# Reading an antibody interface with a sigma factor, swap by swap

The target is a sigma-70 family RNA polymerase sigma factor from Bacillota, possibly a single domain of it: MVEVSFEYQNLLEKIKILNKREKKVLELRFGLINGIKKTQREISKMLGISRSYVSRIEKKAIEKLVKSMDA

The starting binder is an antibody Fv: VH: EVQLVESGGGLVQPGGSLRLSCAASGYTISKKAMHWVRQAPGKGLEWVGMIDPGKGIIRFNPNFKDRFTISADTSKNTAYLQMNSLRAEDTAVYYCATENLLILAFHYWGQGTLVTVSS VL: DIQMTQSPSSLSASVGDRVTITCKSSQSLLSSKINKYLLAWYQQKPGKAPKLLIYWGSMLASGVPSRFSGSGSGTDFTLTISSLQPEDFATYYCQQAYTVDTTFGQGTKVEIK

Co-folded model of the target and the binder:
Amino acid sequence: MVEVSFEYQNLLEKIKILNKREKKVLELRFGLINGIKKTQREISKMLGISRSYVSRIEKKAIEKLVKSMDA
Amino acid sequence: EVQLVESGGGLVQPGGSLRLSCAASGYTISKKAMHWVRQAPGKGLEWVGMIDPGKGIIRFNPNFKDRFTISADTSKNTAYLQMNSLRAEDTAVYYCATENLLILAFHYWGQGTLVTVSS
Amino acid sequence: DIQMTQSPSSLSASVGDRVTITCKSSQSLLSSKINKYLLAWYQQKPGKAPKLLIYWGSMLASGVPSRFSGSGSGTDFTLTISSLQPEDFATYYCQQAYTVDTTFGQGTKVEIK
Repeated sequence: MVEVSFEYQNLLEKIKILNKREKKVLELRFGLINGIKKTQREISKMLGISRSYVSRIEKKAIEKLVKSMDA
Repeated sequence: EVQLVESGGGLVQPGGSLRLSCAASGYTISKKAMHWVRQAPGKGLEWVGMIDPGKGIIRFNPNFKDRFTISADTSKNTAYLQMNSLRAEDTAVYYCATENLLILAFHYWGQGTLVTVSS
Repeated sequence: DIQMTQSPSSLSASVGDRVTITCKSSQSLLSSKINKYLLAWYQQKPGKAPKLLIYWGSMLASGVPSRFSGSGSGTDFTLTISSLQPEDFATYYCQQAYTVDTTFGQGTKVEIK
């Protein structure tokens, strides 16, 4: 049984299209800086914003990345 | 606008061969995973196989016993499904679909091409 | 491979009803790499290609109405339509994306009374 491999390379190449807040949230969620992944609750605490706002930022960031990968 | 257009379907006799094409526009297949999914009349979706041209990966549903091959011509932005030794049970609408490698789901689908295997 | 079992096979409901469809996988779909369940839901109307509704078990795809939601964990997943609309008459499929050899559930046909 072969698990799918998540492609951090595509994420790193495309993250530049995100605004500052979106980029920070994704960097923390996927551990792009130091390999350590944070939960939405942890990011909420770190950035001083609601967990629901973190969730909305993450969703928007992912939508932007998905569209950019169409090319 | 991303579009996937399948072609090459039609009527073929049992034992025959047919090559399906999936032409992409607004979307570069050389960096993407392309899948073939079929649906027999009145039945559910069945994964046929996939190609990732950038990684050189090709995978098949083992139920097809090497009767099918998948290839791509990146210069034409087109994926192919070669079907050999066709049987009546291969009668289906054949879709191509792209997998977004971040969300790991098929976000674009073609309209499908019908393959009918009948004598 | 990973078996995907949907229930029910079909259902009839009225406009405005809450509809729930379940999907069970033969093993956990949790990716430790991204901490997401690698499960998608698709809607297919007669004569049309499937349309992505939900990815990662619970994330709503772009352009999909908010009355659709996905939930669940481990091996048990649910697609919910909070207030059924006439355009929701369709067949719904779950799909595991945990393995490269992906598999679909057998489908659930939703009929509007």

The antibody meets the target's N-terminal loop, a hydrophobic patch including Phe30, Ile62, Leu65 and Met69, and charged residues such as Glu58 and Asp70. Numbering is sequential along each chain, and residues without a chain label belong to the target. All structures and binding outcomes here are computed, not measured. The starting design is the first lead.

## 1. What happens with heavy-chain L101S and light-chain V100L?

Prediction: The pair is predicted to be neutral, and the current lead stays.

In CDR-L3, light-chain Leu100 does what valine did, hydrogen bonding backbone to backbone with Val2 and resting against Val2 and Val4. In CDR-H3, heavy-chain position 101 only grazes the target as either leucine or serine, which may explain the tolerance.

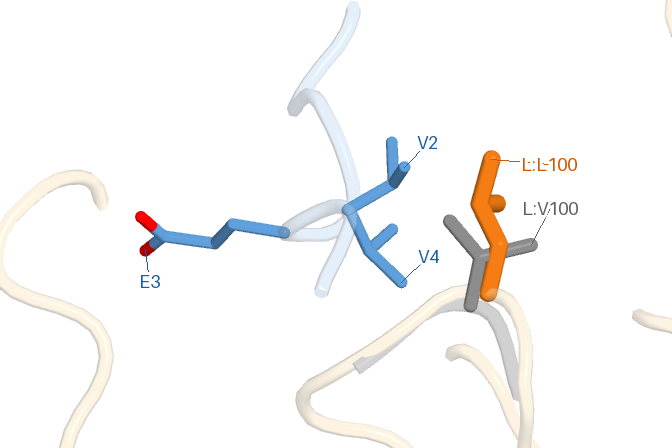
Light-chain V100L beside Val2, Glu3 and Val4, with the old side chain gray, the new one orange and target residues blue. Here and below, any dashes link polar atoms that lie close in one sampled model; only those that persist from model to model count as bonds in the text.

## 2. How does heavy-chain G54L/L101S with light-chain I34Y/K36R fare?

Prediction: Predicted affinity rises, and all four swaps are carried forward.

In CDR-L1, light-chain Tyr34 keeps isoleucine's contact with Phe6, gives up Phe30 and adds a hydrogen bond to the Ser5 backbone. Light-chain Arg36 preserves the Glu58 salt bridge and now lies against Arg29 despite their like charges. Heavy-chain Leu54 and Ser101 make little or no contact, so the light-chain changes seem the likelier cause, though neither is isolated.

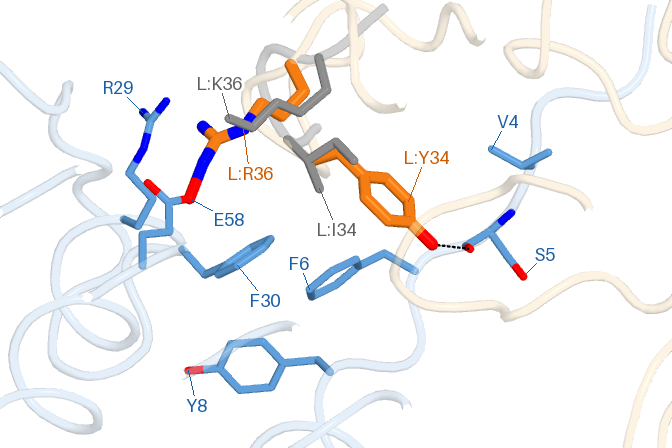
Light-chain I34Y/K36R with Ser5, Phe6, Arg29, Phe30 and Glu58.

## 3. What about heavy-chain Y27F with light-chain W56L/S62R/V100Y?

Prediction: These swaps are expected to hurt greatly, and no reliable complex emerges.

In the current lead, light-chain Trp56 covers Phe30 and Ile62 from CDR-L2, a surface leucine may be too small to span. Light-chain Ser62 meets Glu63, light-chain Val100 holds Val2 and Val4, and heavy-chain Tyr27 brushes Asp70. Any of the four changes could contribute.

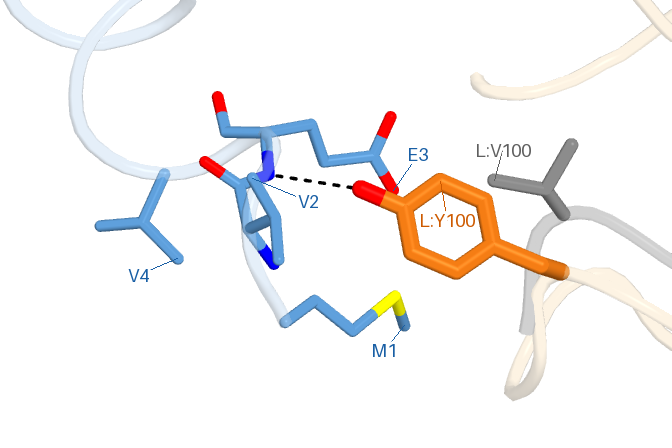
Light-chain V100Y alongside Met1 through Val4.

## 4. What does light-chain L60V/V100P do?

Prediction: Predicted affinity falls, so the current lead stands.

Proline has no backbone NH to donate. Light-chain Pro100 loses the backbone hydrogen bond with Val2 and the packing against Val2 and Val4, all of which leucine retained in variant 1, and Met1 changes partners. Light-chain position 60 skims Lys59 before and after, making proline the likelier cause.

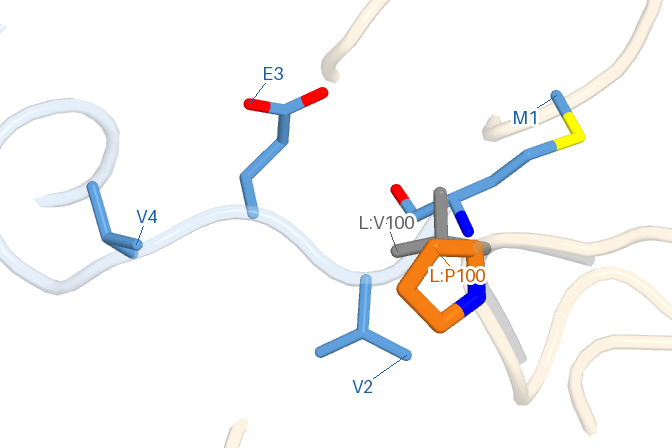
Light-chain V100P near Met1, Val2 and Val4.

## 5. Where does heavy-chain L102I with light-chain A97V leave binding?

Prediction: The pair is predicted to diminish binding sharply, leaving the docking uncertain.

Heavy-chain Leu102 sits among Ile62, Leu65 and Met69. Isoleucine is the same size but branches nearer the backbone, so it may fit this patch poorly. Valine also adds bulk where light-chain Ala97 just reaches Val4, and the two effects cannot be separated.

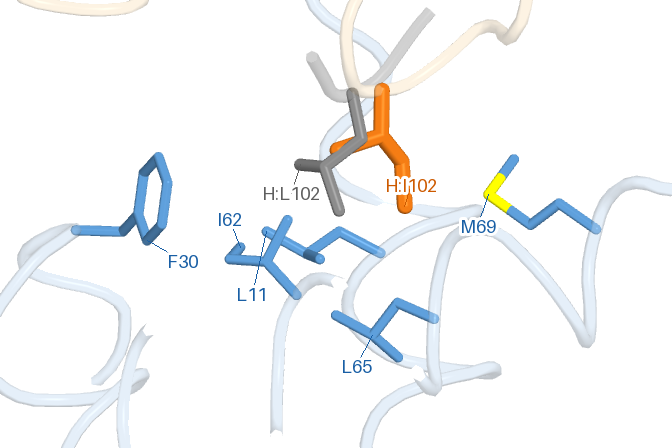
Heavy-chain L102I among Phe30, Ile62, Leu65 and Met69.

## 6. How about heavy-chain D52F with light-chain A97S?

Prediction: This variant is predicted to be beneficial and becomes the current lead.

Heavy-chain Asp52, in CDR-H2, had no lasting target contact, whereas phenylalanine settles against Val4. A nonpolar ring plausibly suits that side chain better than a charge does. Light-chain Ser97 only brushes Val2. Elsewhere, heavy-chain Lys32 and Lys55 gain hydrogen bonds to the target backbone while heavy-chain His107 releases Asp70, so the ring may be only part of the explanation.

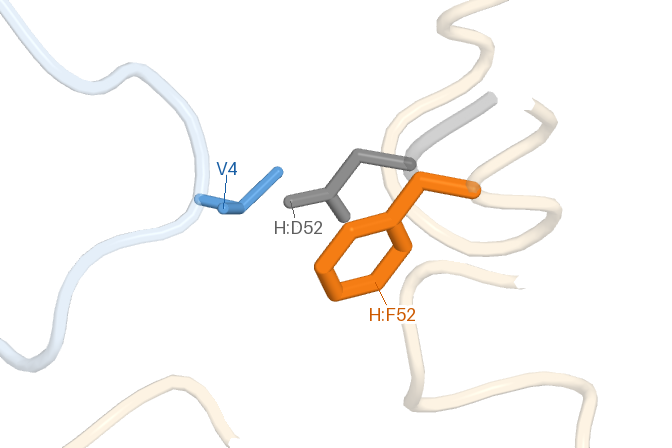
Heavy-chain D52F next to Val4.

## 7. What follows from light-chain S32T/Y98L?

Prediction: The pair is predicted to boost binding substantially, and both swaps join the lead.

The local contacts do not explain so large a gain. Light-chain Thr32 makes a glancing new contact with Lys37, while light-chain Leu98 loses tyrosine's backbone hydrogen bond with Met1 and finds no steady partner. Perhaps the target's N-terminal loop settles differently: heavy-chain Ile57 now meets Val2, heavy-chain Leu104 shifts from Ser5 to Val4, and light-chain Lys33 lies against Ser5.

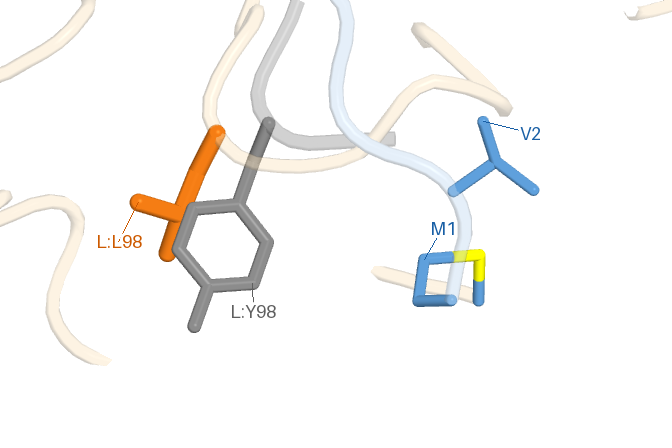
Light-chain Y98L with Met1 and Val2.

## 8. What comes of heavy-chain G26L/Y27L/L104P with light-chain Y34G?

Prediction: Predicted affinity falls steeply, with no dependable model of the complex.

Glycine removes the side chain with which light-chain Tyr34 lies along Ser5 and Phe6. Proline could reshape CDR-H3 where heavy-chain Leu104 meets Val4. Heavy-chain Gly26 and Tyr27 both border Asp70, so several parts of the interface are disturbed together.

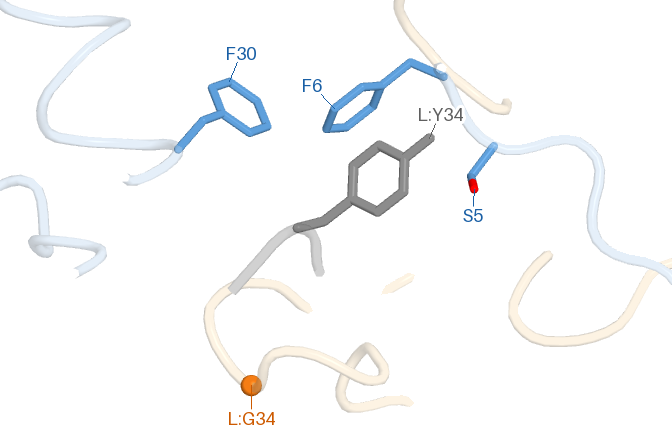
Light-chain Y34G, laid onto the earlier design's pose, with Ser5, Phe6 and Phe30.

## 9. What is the effect of light-chain K33I/Y34R?

Prediction: The variant is predicted to be strongly deleterious, and its placement is unresolved.

Light-chain Lys33 runs along Ser5, Phe6 and Tyr8, hydrogen bonding to Ser5 and the Phe6 backbone. Light-chain Tyr34 bonds to that backbone too. Isoleucine lacks lysine's reach and polar tip, and arginine replaces a ring with a flexible, charged chain, so this grip probably loosens.

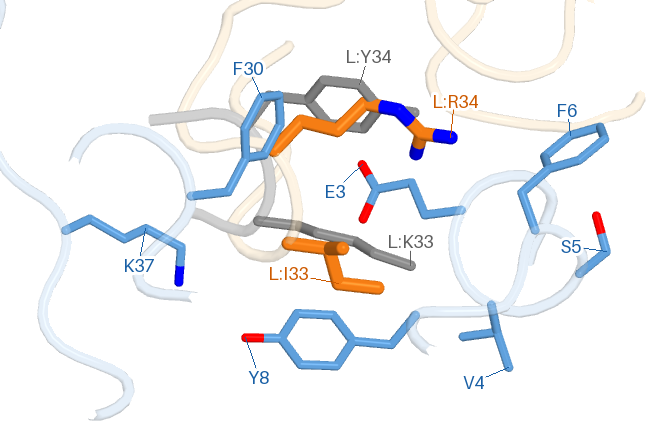
Light-chain K33I/Y34R around Ser5, Phe6 and Tyr8.

## 10. How does heavy-chain F52M/K55N compare?

Prediction: It is expected to hurt badly, and the current lead remains.

Heavy-chain Met52 touches Phe6 instead of Val4, and heavy-chain Asn55 loses lysine's light contacts with the loop, including acidic Glu3 and Glu7. Heavy-chain Ile57, Ser101 and Leu104 also lose contacts there, which suggests that the loop's whole seating has changed.

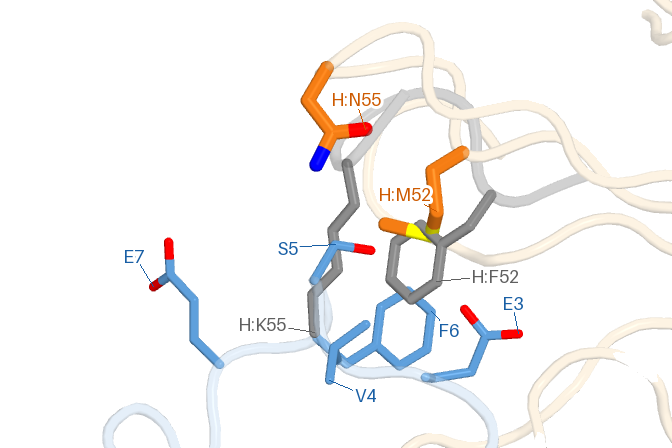
Heavy-chain F52M/K55N beside Glu3, Val4, Phe6 and Glu7.

## 11. And heavy-chain F52I/E99D?

Prediction: A large drop in binding is predicted, so neither swap is kept.

Heavy-chain Ile52 has no steady contact, while heavy-chain Asp99 grazes Val4 as glutamate did. Heavy-chain Ser101 again loses its backbone hydrogen bond with Phe6. Of the residues tried at heavy-chain position 52, only phenylalanine engages Val4, suggesting that shape matters beyond hydrophobicity, although each swap had a companion.

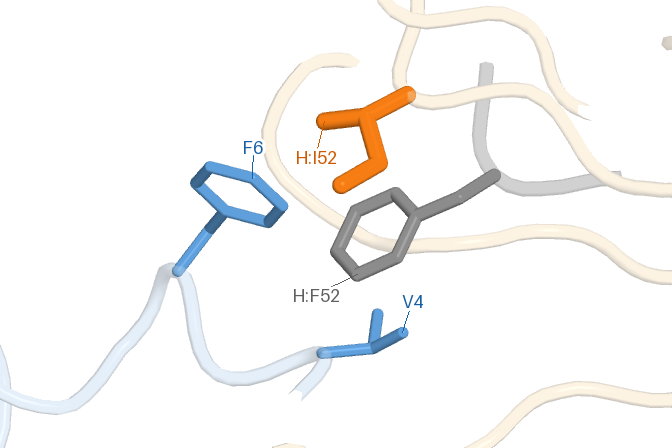
Heavy-chain F52I with Val4 and Phe6.

## 12. What does heavy-chain Y27E/A33L bring?

Prediction: These CDR-H1 swaps are predicted to diminish binding markedly.

Heavy-chain Glu27 still contacts Asp70, but now sets one negative charge beside another. Heavy-chain Lys32 gains a salt bridge to Asp70 while losing hydrogen bonds to the Asp70 and Ala71 backbones. Heavy-chain Leu33 meets Val4 more fully than alanine did, yet the variant fares worse. Repulsion may contribute, but so may the loss of tyrosine itself, since uncharged replacements also appear in losing variants.

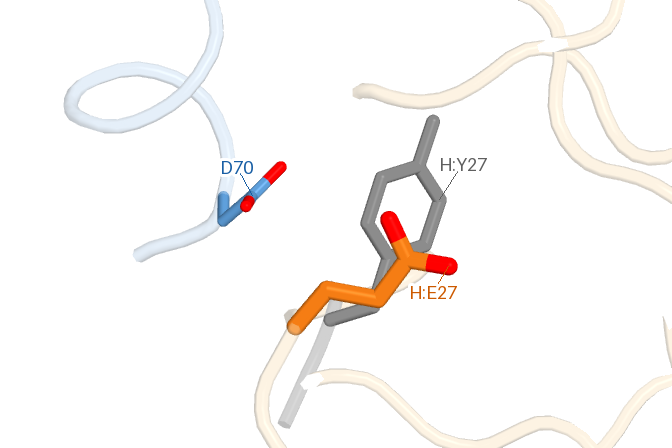
Heavy-chain Y27E beside Asp70.

## 13. What happens with heavy-chain K55S and light-chain N35Q/Y55M/M59Q?

Prediction: Predicted affinity falls a long way, and no trustworthy binding mode is found.

Light-chain Tyr55, a framework residue, rests on Ile62, and light-chain Met59 lies along Glu58 and Lys59. Losing the ring of one and making the other polar could weaken packing against this helix. The swaps also lengthen light-chain Asn35 beside Lys37 and remove the heavy-chain Lys55 charge, so the cause stays open.

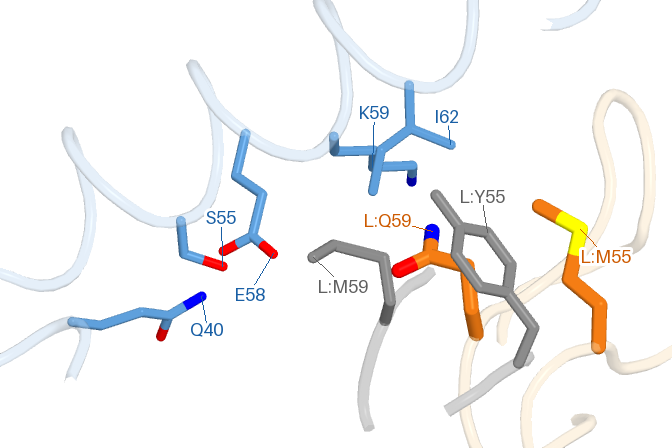
Light-chain Y55M/M59Q facing Glu58, Lys59 and Ile62.

## 14. How does heavy-chain N100D with light-chain R36Y turn out?

Prediction: The pair is expected to hurt severely, and the docking becomes doubtful.

Tyrosine cannot form the Glu58 salt bridge that both lysine and arginine make from light-chain position 36. Aspartate puts a charge where heavy-chain Asn100 touches nonpolar Val66 and Met69. Either could be costly.

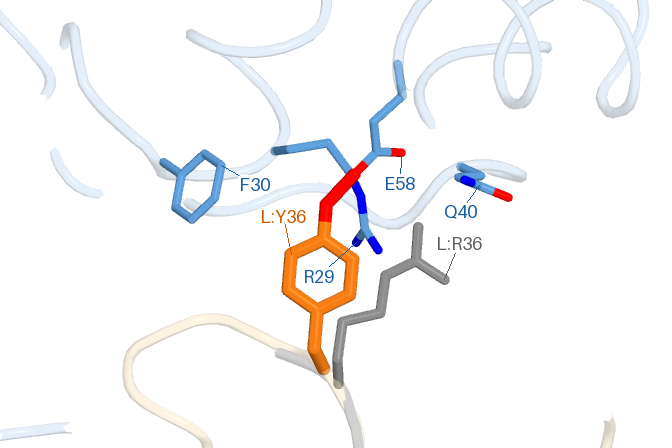
Light-chain R36Y near Arg29, Phe30 and Glu58.

## 15. What about heavy-chain Y27F/I57V/R59K with light-chain S62N?

Prediction: This set is predicted to be highly deleterious, with no convincing complex.

Each swap looks conservative. Heavy-chain Tyr27 loses its hydroxyl beside Asp70, heavy-chain Ile57 shortens where it meets Val2, and heavy-chain Arg59, marginally touching Val2, keeps its charge as lysine. Light-chain Ser62 grows beside Glu63. Small misfits may add up, but the contacts do not account for the size of the loss.

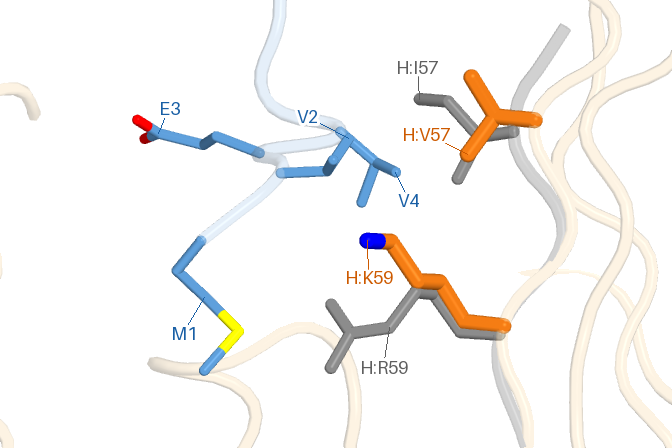
Heavy-chain I57V/R59K, laid onto the earlier design's pose, with Met1 through Val4.

## What the target wants

The best design is variant 7, carrying heavy-chain D52F/G54L/L101S and light-chain S32T/I34Y/K36R/A97S/Y98L. Its interface is modelled with confidence, and its predicted affinity is far above that of the starting design.

Its sequence is: VH: EVQLVESGGGLVQPGGSLRLSCAASGYTISKKAMHWVRQAPGKGLEWVGMIFPLKGIIRFNPNFKDRFTISADTSKNTAYLQMNSLRAEDTAVYYCATENSLILAFHYWGQGTLVTVSS VL: DIQMTQSPSSLSASVGDRVTITCKSSQSLLSTKYNRYLLAWYQQKPGKAPKLLIYWGSMLASGVPSRFSGSGSGTDFTLTISSLQPEDFATYYCQQSLTVDTTFGQGTKVEIK

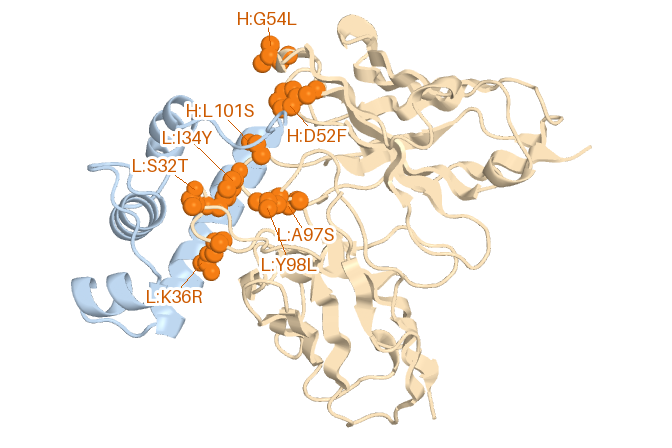
The final complex, with the target pale blue, the binder pale orange and side chains that differ from the start as orange spheres.

Along the target's N-terminal loop, the predictions favor nonpolar packing combined with backbone hydrogen bonds. Heavy-chain Phe52 and Leu104 meet Val4, heavy-chain Ile57 and light-chain Val100 meet Val2, and heavy-chain Ser101 with light-chain Lys33 and Tyr34 holds Ser5 and Phe6.

On the helices, they favor heavy-chain Leu102 among Ile62, Leu65 and Met69, aromatic light-chain Tyr55 and Trp56 over Ile62 and Phe30, and a positive light-chain residue 36 for Glu58. Around Asp70, they favor keeping heavy-chain Tyr27, Lys32 and Tyr108.

They argue against proline at light-chain position 100, added negative charge beside Asp70 or the hydrophobic patch, and replacing aromatic rings that already lie against the target's helices or Val4, Ser5 and Phe6. Because every variant combines swaps, these preferences are inferences, and even similar side chains should not be assumed interchangeable.